# Fitting a nanobody to a LuxR-related regulator

Our target is a LuxR C-terminal-related transcriptional regulator from an unclassified Streptomyces, or possibly one domain of it. The site we are looking at combines helical surfaces with a short loop.

Here is the target: MTEQRCCEFCGAPTRPGPALAEAVANVHKALGEAQDALEAQEQLIQDLRAAAKPPLSEEGLAARAALDLLTARERQILVLISQGNSNRRVAKALGISEKTVKNHLSAVFTKAGVSDRTQAVVLGIRGGIVSLG

And here is the starting binder, a nanobody: QVQLQESGGGLVQAGGSLRLSCAASGITLGRTVVAWYRQTPGKQRERIAIITHYGWTDYVDSVKGRFTISRDDAKNTMYLQMNSLIPEDTAVYYCNLIKFGVLSFTDFWGRGTQVTVSS

Computed backbone of the complex, before any changes:
Amino acid sequence: MTEQRCCEFCGAPTRPGPALAEAVANVHKALGEAQDALEAQEQLIQDLRAAAKPPLSEEGLAARAALDLLTARERQILVLISQGNSNRRVAKALGISEKTVKNHLSAVFTKAGVSDRTQAVVLGIRGGIVSLG
Amino acid sequence: QVQLQESGGGLVQAGGSLRLSCAASGITLGRTVVAWYRQTPGKQRERIAIITHYGWTDYVDSVKGRFTISRDDAKNTMYLQMNSLIPEDTAVYYCNLIKFGVLSFTDFWGRGTQVTVSS
Repeated sequence: MTEQRCCEFCGAPTRPGPALAEAVANVHKALGEAQDALEAQEQLIQDLRAAAKPPLSEEGLAARAALDLLTARERQILVLISQGNSNRRVAKALGISEKTVKNHLSAVFTKAGVSDRTQAVVLGIRGGIVSLG
Repeated sequence: QVQLQESGGGLVQAGGSLRLSCAASGITLGRTVVAWYRQTPGKQRERIAIITHYGWTDYVDSVKGRFTISRDDAKNTMYLQMNSLIPEDTAVYYCNLIKFGVLSFTDFWGRGTQVTVSS
């Protein structure tokens, strides 16, 4: 055990013991690992955005073909969610209910074969209907 | 290494049927989107049928009612049943598979199989 100072009034230790110091170090390591993971995820998103372009070639053909299955309203909603809008903000922008937005998103997921909003946005980028701006 | 291999093409008389198969290796169908495309010389490749892992299907009007896409995830194989074939169906047919990862999109293509419908 390292040398400890105590409160002269109560006698309680004023510095952490070795077990507390180890726990603090473990928390710092976990936070650092979480931050590294977030930075890696952000880099992947930026790389994807930098690579995304409106395709007029066979590159991106499958993504464009999948997006052609969507109705005009479904594409509008996909573009809005890709801009970071919540379902509530999308509903307000389009003058419809949040329930209606959720129903359109469910149709997008089913038709495009995506499992969540992130996959839908990735598809929109690769198919050229989601611009990075 | 992901590979898609089409089979089942060939020469058939008008009104006949063919069943195309596409076997996947190095990847499981799972949560993928599967489609069939075709291409004639001098034209762009056209998606003619699609099936999602939710089971949702769609077809272009020119093949609707005559062609049926299906998938057998246990055999890692997708199919296109082509009935009532007409000379206009003559093309190279490609299978296509889309896989979504965590922030990624990857698509794979087969090498194609020739279908020729004689009048």

We number each chain sequentially, without an antibody scheme. The target's helices offer alanines and leucines, including A62, A65, L69 and L123, while its loop, G113 to S115, offers backbone for hydrogen bonding. Every structure and outcome here is a computed view of the interface, with nothing measured in a lab.

We build each variant on the current lead, the best design so far, and compare the two.

## CDR3 and the neighbouring loops

We begin with R31N and F105I. The binder's R31, in CDR1, hydrogen-bonds to target S115, and its F105, in CDR3, rests against target A63, L123 and R126.

Engineered into the starting design, these mutations are predicted to tighten binding, and both carry forward. N31 only grazes the target loop. I105 keeps the ring's partners and adds target E59, through packing and a hydrogen bond from its own backbone. Perhaps the smaller side chain lets CDR3 settle closer, but we cannot divide the credit.

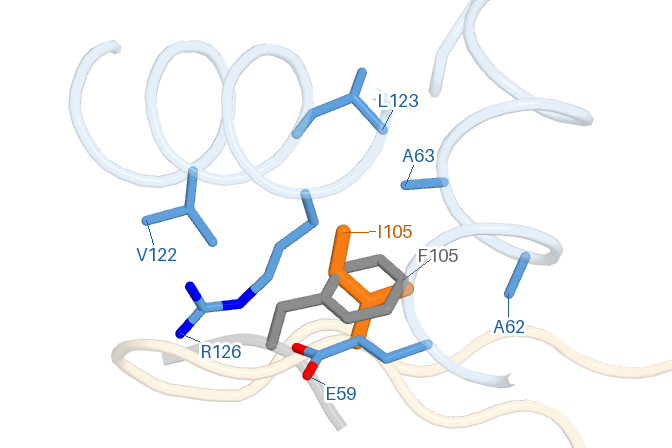
Here is F105I among target E59, A63, L123 and R126, with the old side chain gray, the new one orange and target residues blue. Only one of the repeated predictions is pictured each time, with dashes for its possible hydrogen bonds; the text counts only contacts that most of the models share.

Next, take Y54S with F100Y. In CDR2, Y54 lies against target F109, T110 and G113 and hydrogen-bonds to the V114 backbone. In CDR3, F100 covers target G113, V114, Q119 and L123.

The predicted consequence is greatly weakened binding, so we keep neither. The binder cannot be placed reliably, and either the lost ring or the added hydroxyl could be responsible.

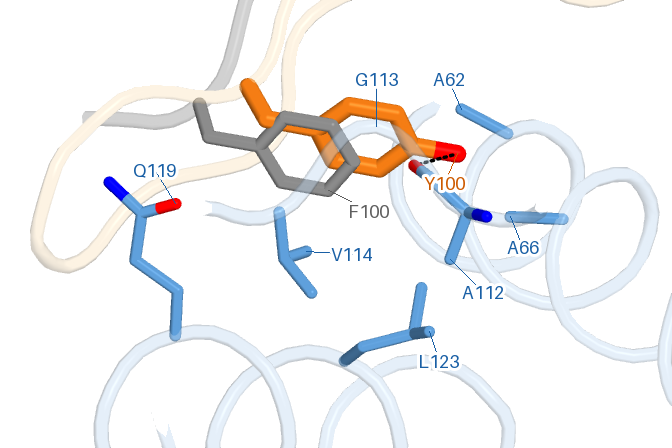
F100Y is shown beside target A112, G113, V114, Q119 and L123.

Now consider F100T with L103I. F100 sits against the target loop, and the backbone of binder L103 hydrogen-bonds to target R126.

The computed change in binding is a large decrease, and the current lead stands. No dependable arrangement emerges. Both replacements branch close to the backbone and might reshape CDR3, and threonine offers much less surface than phenylalanine.

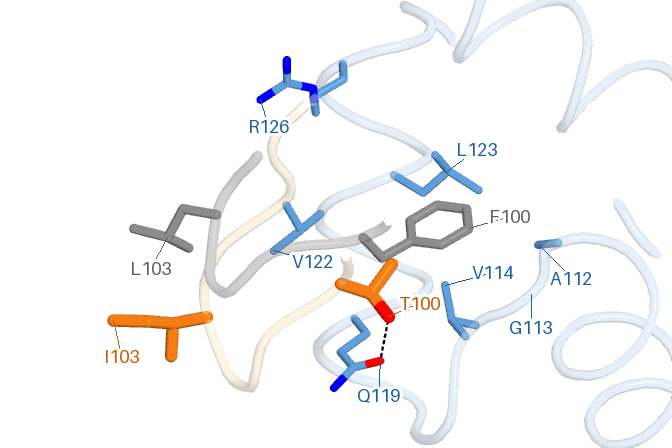
F100T and L103I appear with target G113, V114, Q119, L123 and R126.

What about F100N alone? An amide replaces the ring that touches target G113, V114, Q119 and L123.

With F100N on the binder, predicted binding is far down against the current lead, and we set it aside. There are no trustworthy new contacts to inspect, but a small polar group probably cannot cover this partly hydrophobic patch.

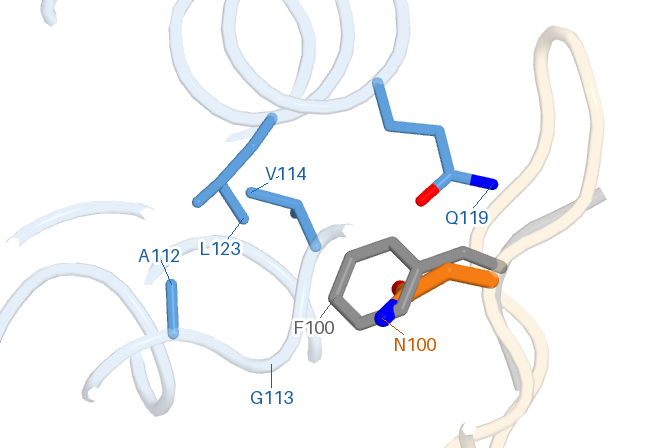
F100N is laid onto the earlier design's pose, near target V114, Q119 and L123.

Further along CDR3 comes D107N. The original aspartate leans on target A62.

Introduced into the current lead, D107N tightens modelled binding, and we keep it. N107 still touches A62 and now contacts and hydrogen-bonds to target E58, which also gains a hydrogen bond from binder W109. The likely explanation is that a neutral amide removes repulsion from the glutamate and supplies a hydrogen-bond donor.

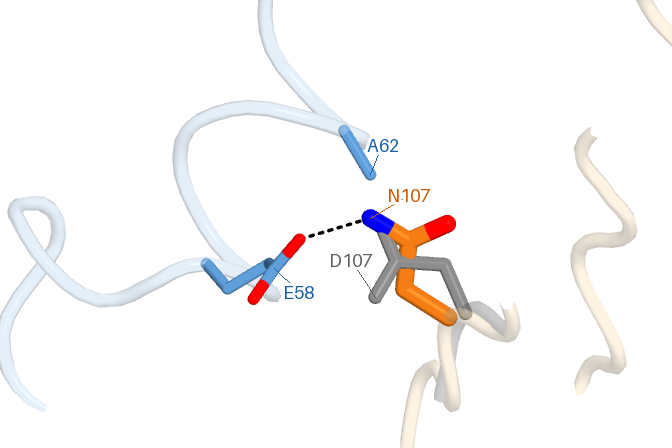
D107N is shown with target E58 and A62, the old binder laid onto the new pose.

## Around the target's glycine loop

Let's turn to T52N, in CDR2. The threonine hydrogen-bonds to the backbone of target T110 and sits against G113.

The expected consequence is much weaker binding, so T52 stays. The variant finds no convincing placement. Asparagine can hydrogen-bond too, but its polar atoms lie farther out, which may not suit such a close approach to the target backbone.

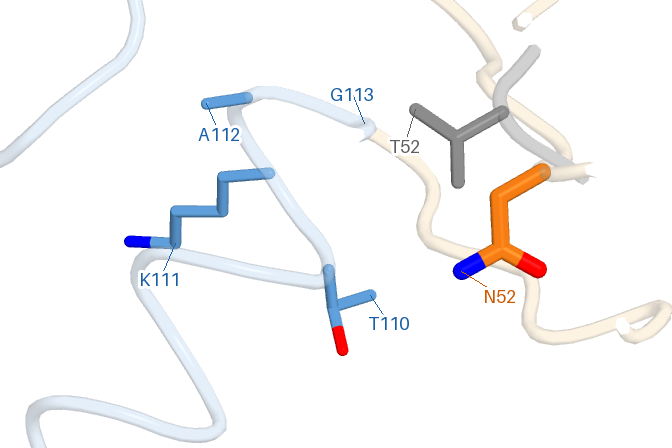
T52N appears beside target T110, K111, A112 and G113.

The next variant pairs L103Q with I105L. In the current lead, L103 touches target L48 and bonds through its backbone to R126. Binder I105 meets target E59, V122, L123 and R126.

For this pair, predicted binding shows a steep decrease, and neither is retained. Without a reliable complex, we can only suspect lost hydrophobic contact at binder position 103 or unsuitable branching at 105.

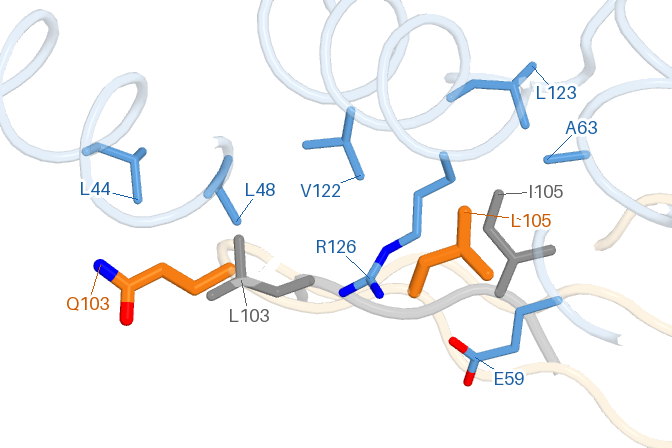
L103Q and I105L are shown with target L48, E59, V122, L123 and R126.

Now we take Y54D by itself, replacing the ring that spans target F109, T110 and G113 and bonds to the V114 backbone.

Y54D sends computed binding far below the current lead's, and we drop it. The binder's position becomes uncertain. Aspartate is probably too short to cover this surface, and burying its charge would be costly.

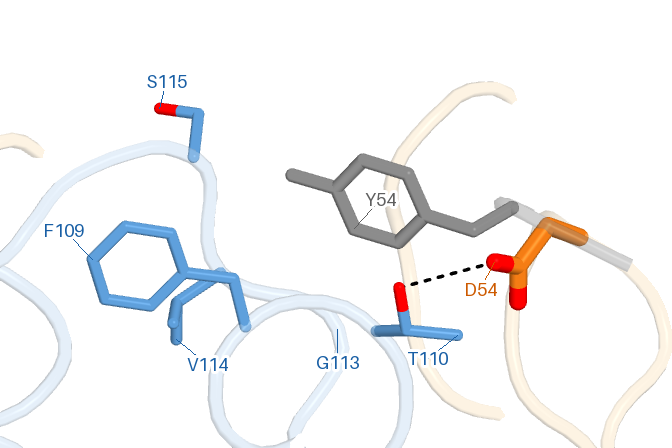
Y54D appears among target F109, T110, G113 and V114.

Suppose Y54D comes with F100Y. Both original rings touch target G113, and F100 also lies against target V114 and Q119.

Built into the current lead, the pair is predicted to loosen binding severely, and we leave it behind. Again there is no secure placement. Since Y54D is so damaging alone, we learn little about F100Y.

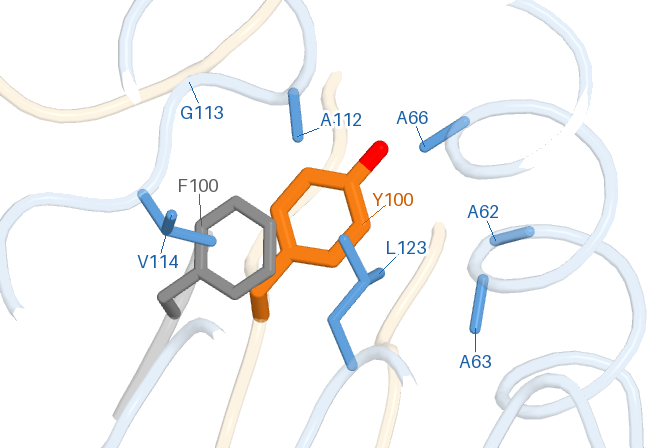
F100Y is overlaid on the earlier design's pose, beside target A112, G113, V114 and L123.

Now pair F100Y with D58N. F100 has those same partners, while D58, in CDR2, rests on target L69.

The modelled consequence is stronger binding, and this variant becomes the current lead. N58 stays on L69. Y100 keeps the ring's contacts and adds target A112, including a hydrogen bond to its backbone. That bond may help, as may removing a charge beside a leucine, but neither mutation is tested alone. Since tyrosine can fit here, Y54S looks the likelier cause of the loss in its earlier pairing.

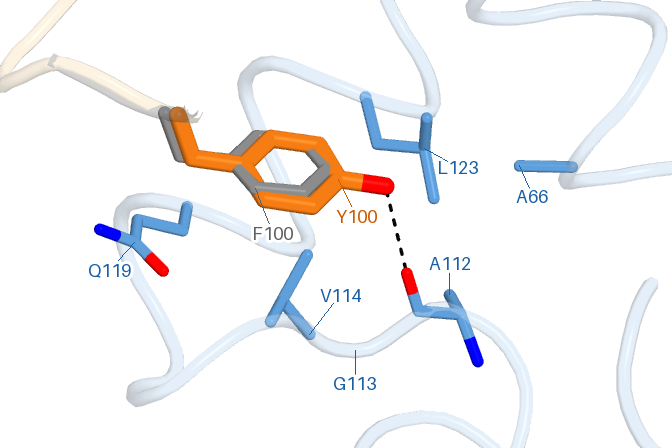
F100Y is shown with target A112, G113, V114 and Q119.

## The CDR2 face and the flank of CDR3

Next is W56S. The binder's tryptophan stretches across target L69, T110 and K111.

The predicted change in binding is a large decrease, so W56 remains. We get no credible docking arrangement, plausibly because serine cannot replace the broad ring bridging these helical surfaces.

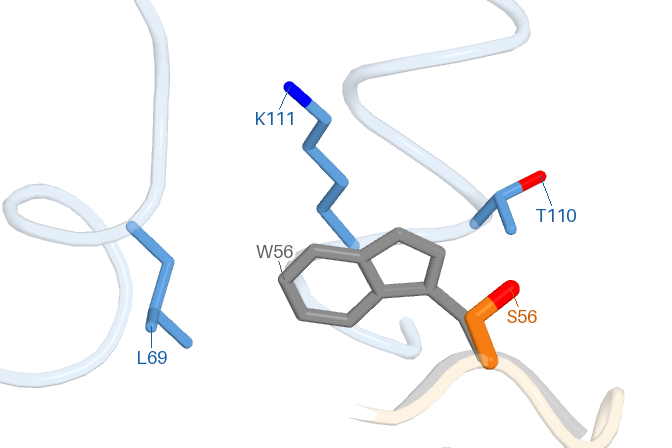
W56S is laid onto the earlier design's pose, facing target L69, T110 and K111.

Then we combine Y54D with I105L. Y54 holds the target loop and nearby F109 and T110, while I105 contacts target E59, A63, L123 and R126.

With both on the binder, expected binding is sharply down, and the current lead holds. The complex is poorly defined. Y54D could account for that, leaving the effect of I105L unresolved.

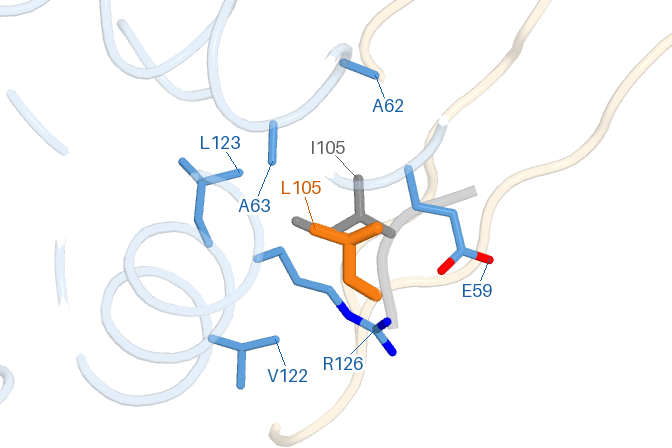
I105L appears among target E59, A63, L123 and R126.

Consider T52Y with S104Q. T52 bonds to the backbone of target T110 and touches K111 and G113. Binder S104 only brushes target E59 and V122.

Added to the current lead, these mutations greatly loosen computed binding, and neither carries forward. No reliable fit emerges. Given T52N, crowding at position 52 is a reasonable suspicion, although S104Q may contribute.

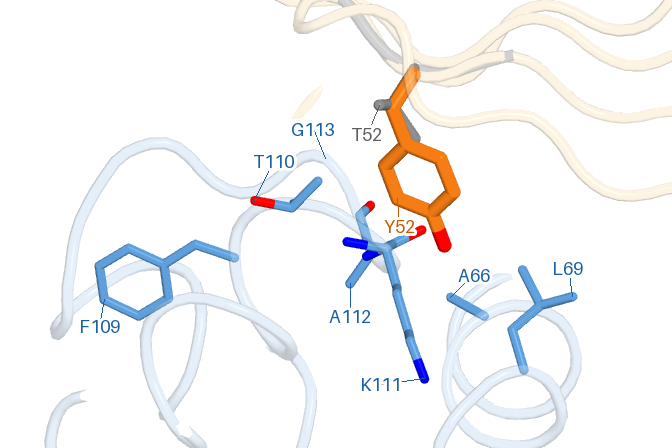
T52Y is overlaid on the earlier design's pose, near target L69, T110, K111 and G113.

What about W56M with N107R? W56 covers target L69, T110 and K111, and N107 hydrogen-bonds to target E58 while touching A62.

The predicted consequence is far weaker binding, so we keep neither. Arginine might in principle pair with E58, but we have no trustworthy structure to check. Its length could be awkward, or methionine could be a poor substitute for a flat ring.

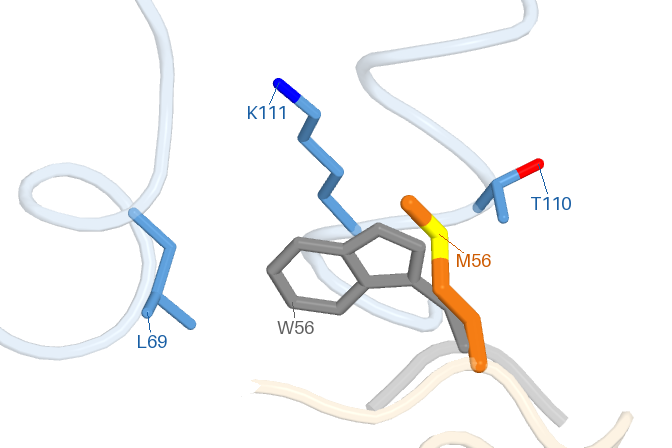
W56M is placed on the earlier design's pose, beside target L69, T110 and K111.

Now try Y54R. Recall that the tyrosine touches target F109, T110 and G113 and bonds to the V114 backbone.

The modelled change in binding is a decrease, milder than with aspartate, and Y54 stays. R54 still lies against target F109 and T110 but loses the G113 contact and the hydrogen bond. Its long side chain apparently replaces some of the ring's packing without engaging the loop.

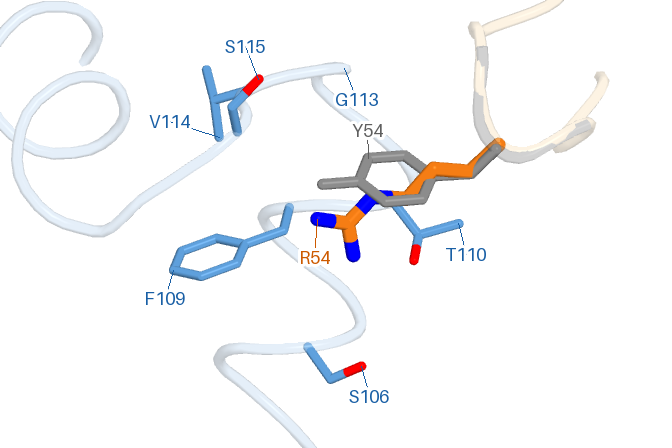
Y54R is shown with target F109, T110, G113 and V114.

Take W56D together with N58D, which restores the starting aspartate. W56 and N58 both touch target L69, and W56 also reaches target T110 and K111.

This pair puts predicted binding far below the current lead's, and we discard it. The binder has no well-defined position. Losing the ring may be enough, as W56S suggests, and negative charges beside a leucine could add to the cost.

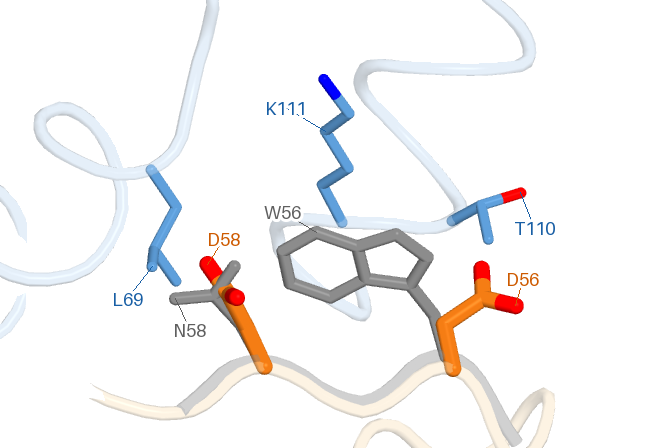
W56D and N58D are laid onto the earlier design's pose, with target L69, T110 and K111.

## The interface as a whole

The best design overall carries R31N, D58N, F100Y, F105I and D107N. It is predicted to bind far better than the start, with a confidently modelled interface.

Here is its sequence: QVQLQESGGGLVQAGGSLRLSCAASGITLGNTVVAWYRQTPGKQRERIAIITHYGWTNYVDSVKGRFTISRDDAKNTMYLQMNSLIPEDTAVYYCNLIKYGVLSITNFWGRGTQVTVSS

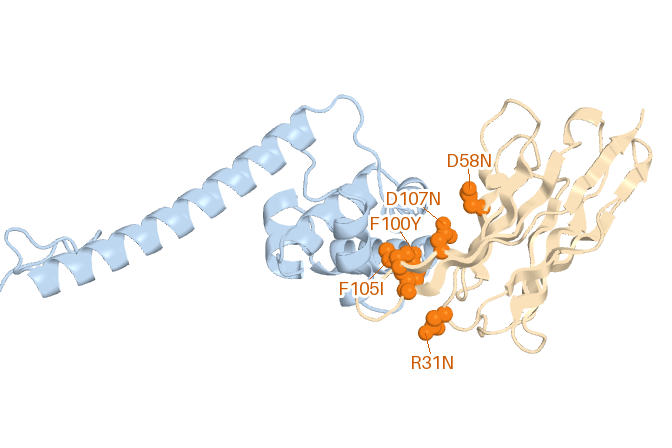
The whole complex shows the target in pale blue, the binder in pale orange and the side chains that differ from the start as orange spheres.

So what does this target want? In CDR2, the predictions favor a compact threonine at 52 against the target's T110 backbone, a tyrosine at 54 reaching the V114 backbone, and a broad tryptophan at 56 across L69, T110 and K111. Binder R47 and I50 also cover target L69, though neither is varied.

In CDR3, they favor an aromatic ring at 100 against the target loop and a neutral amide at 107 facing target E58. Tyrosine at 100, isoleucine at 105 and asparagines at 31 and 58 all belong to improved variants, but only as members of pairs.

The predictions argue against replacing the rings at 54, 56 and 100 with small polar groups, enlarging position 52, or leaving an acid beside target E58. They favor a binder that keeps broad rings on this surface and offers well-placed hydrogen bonds to the target's backbone.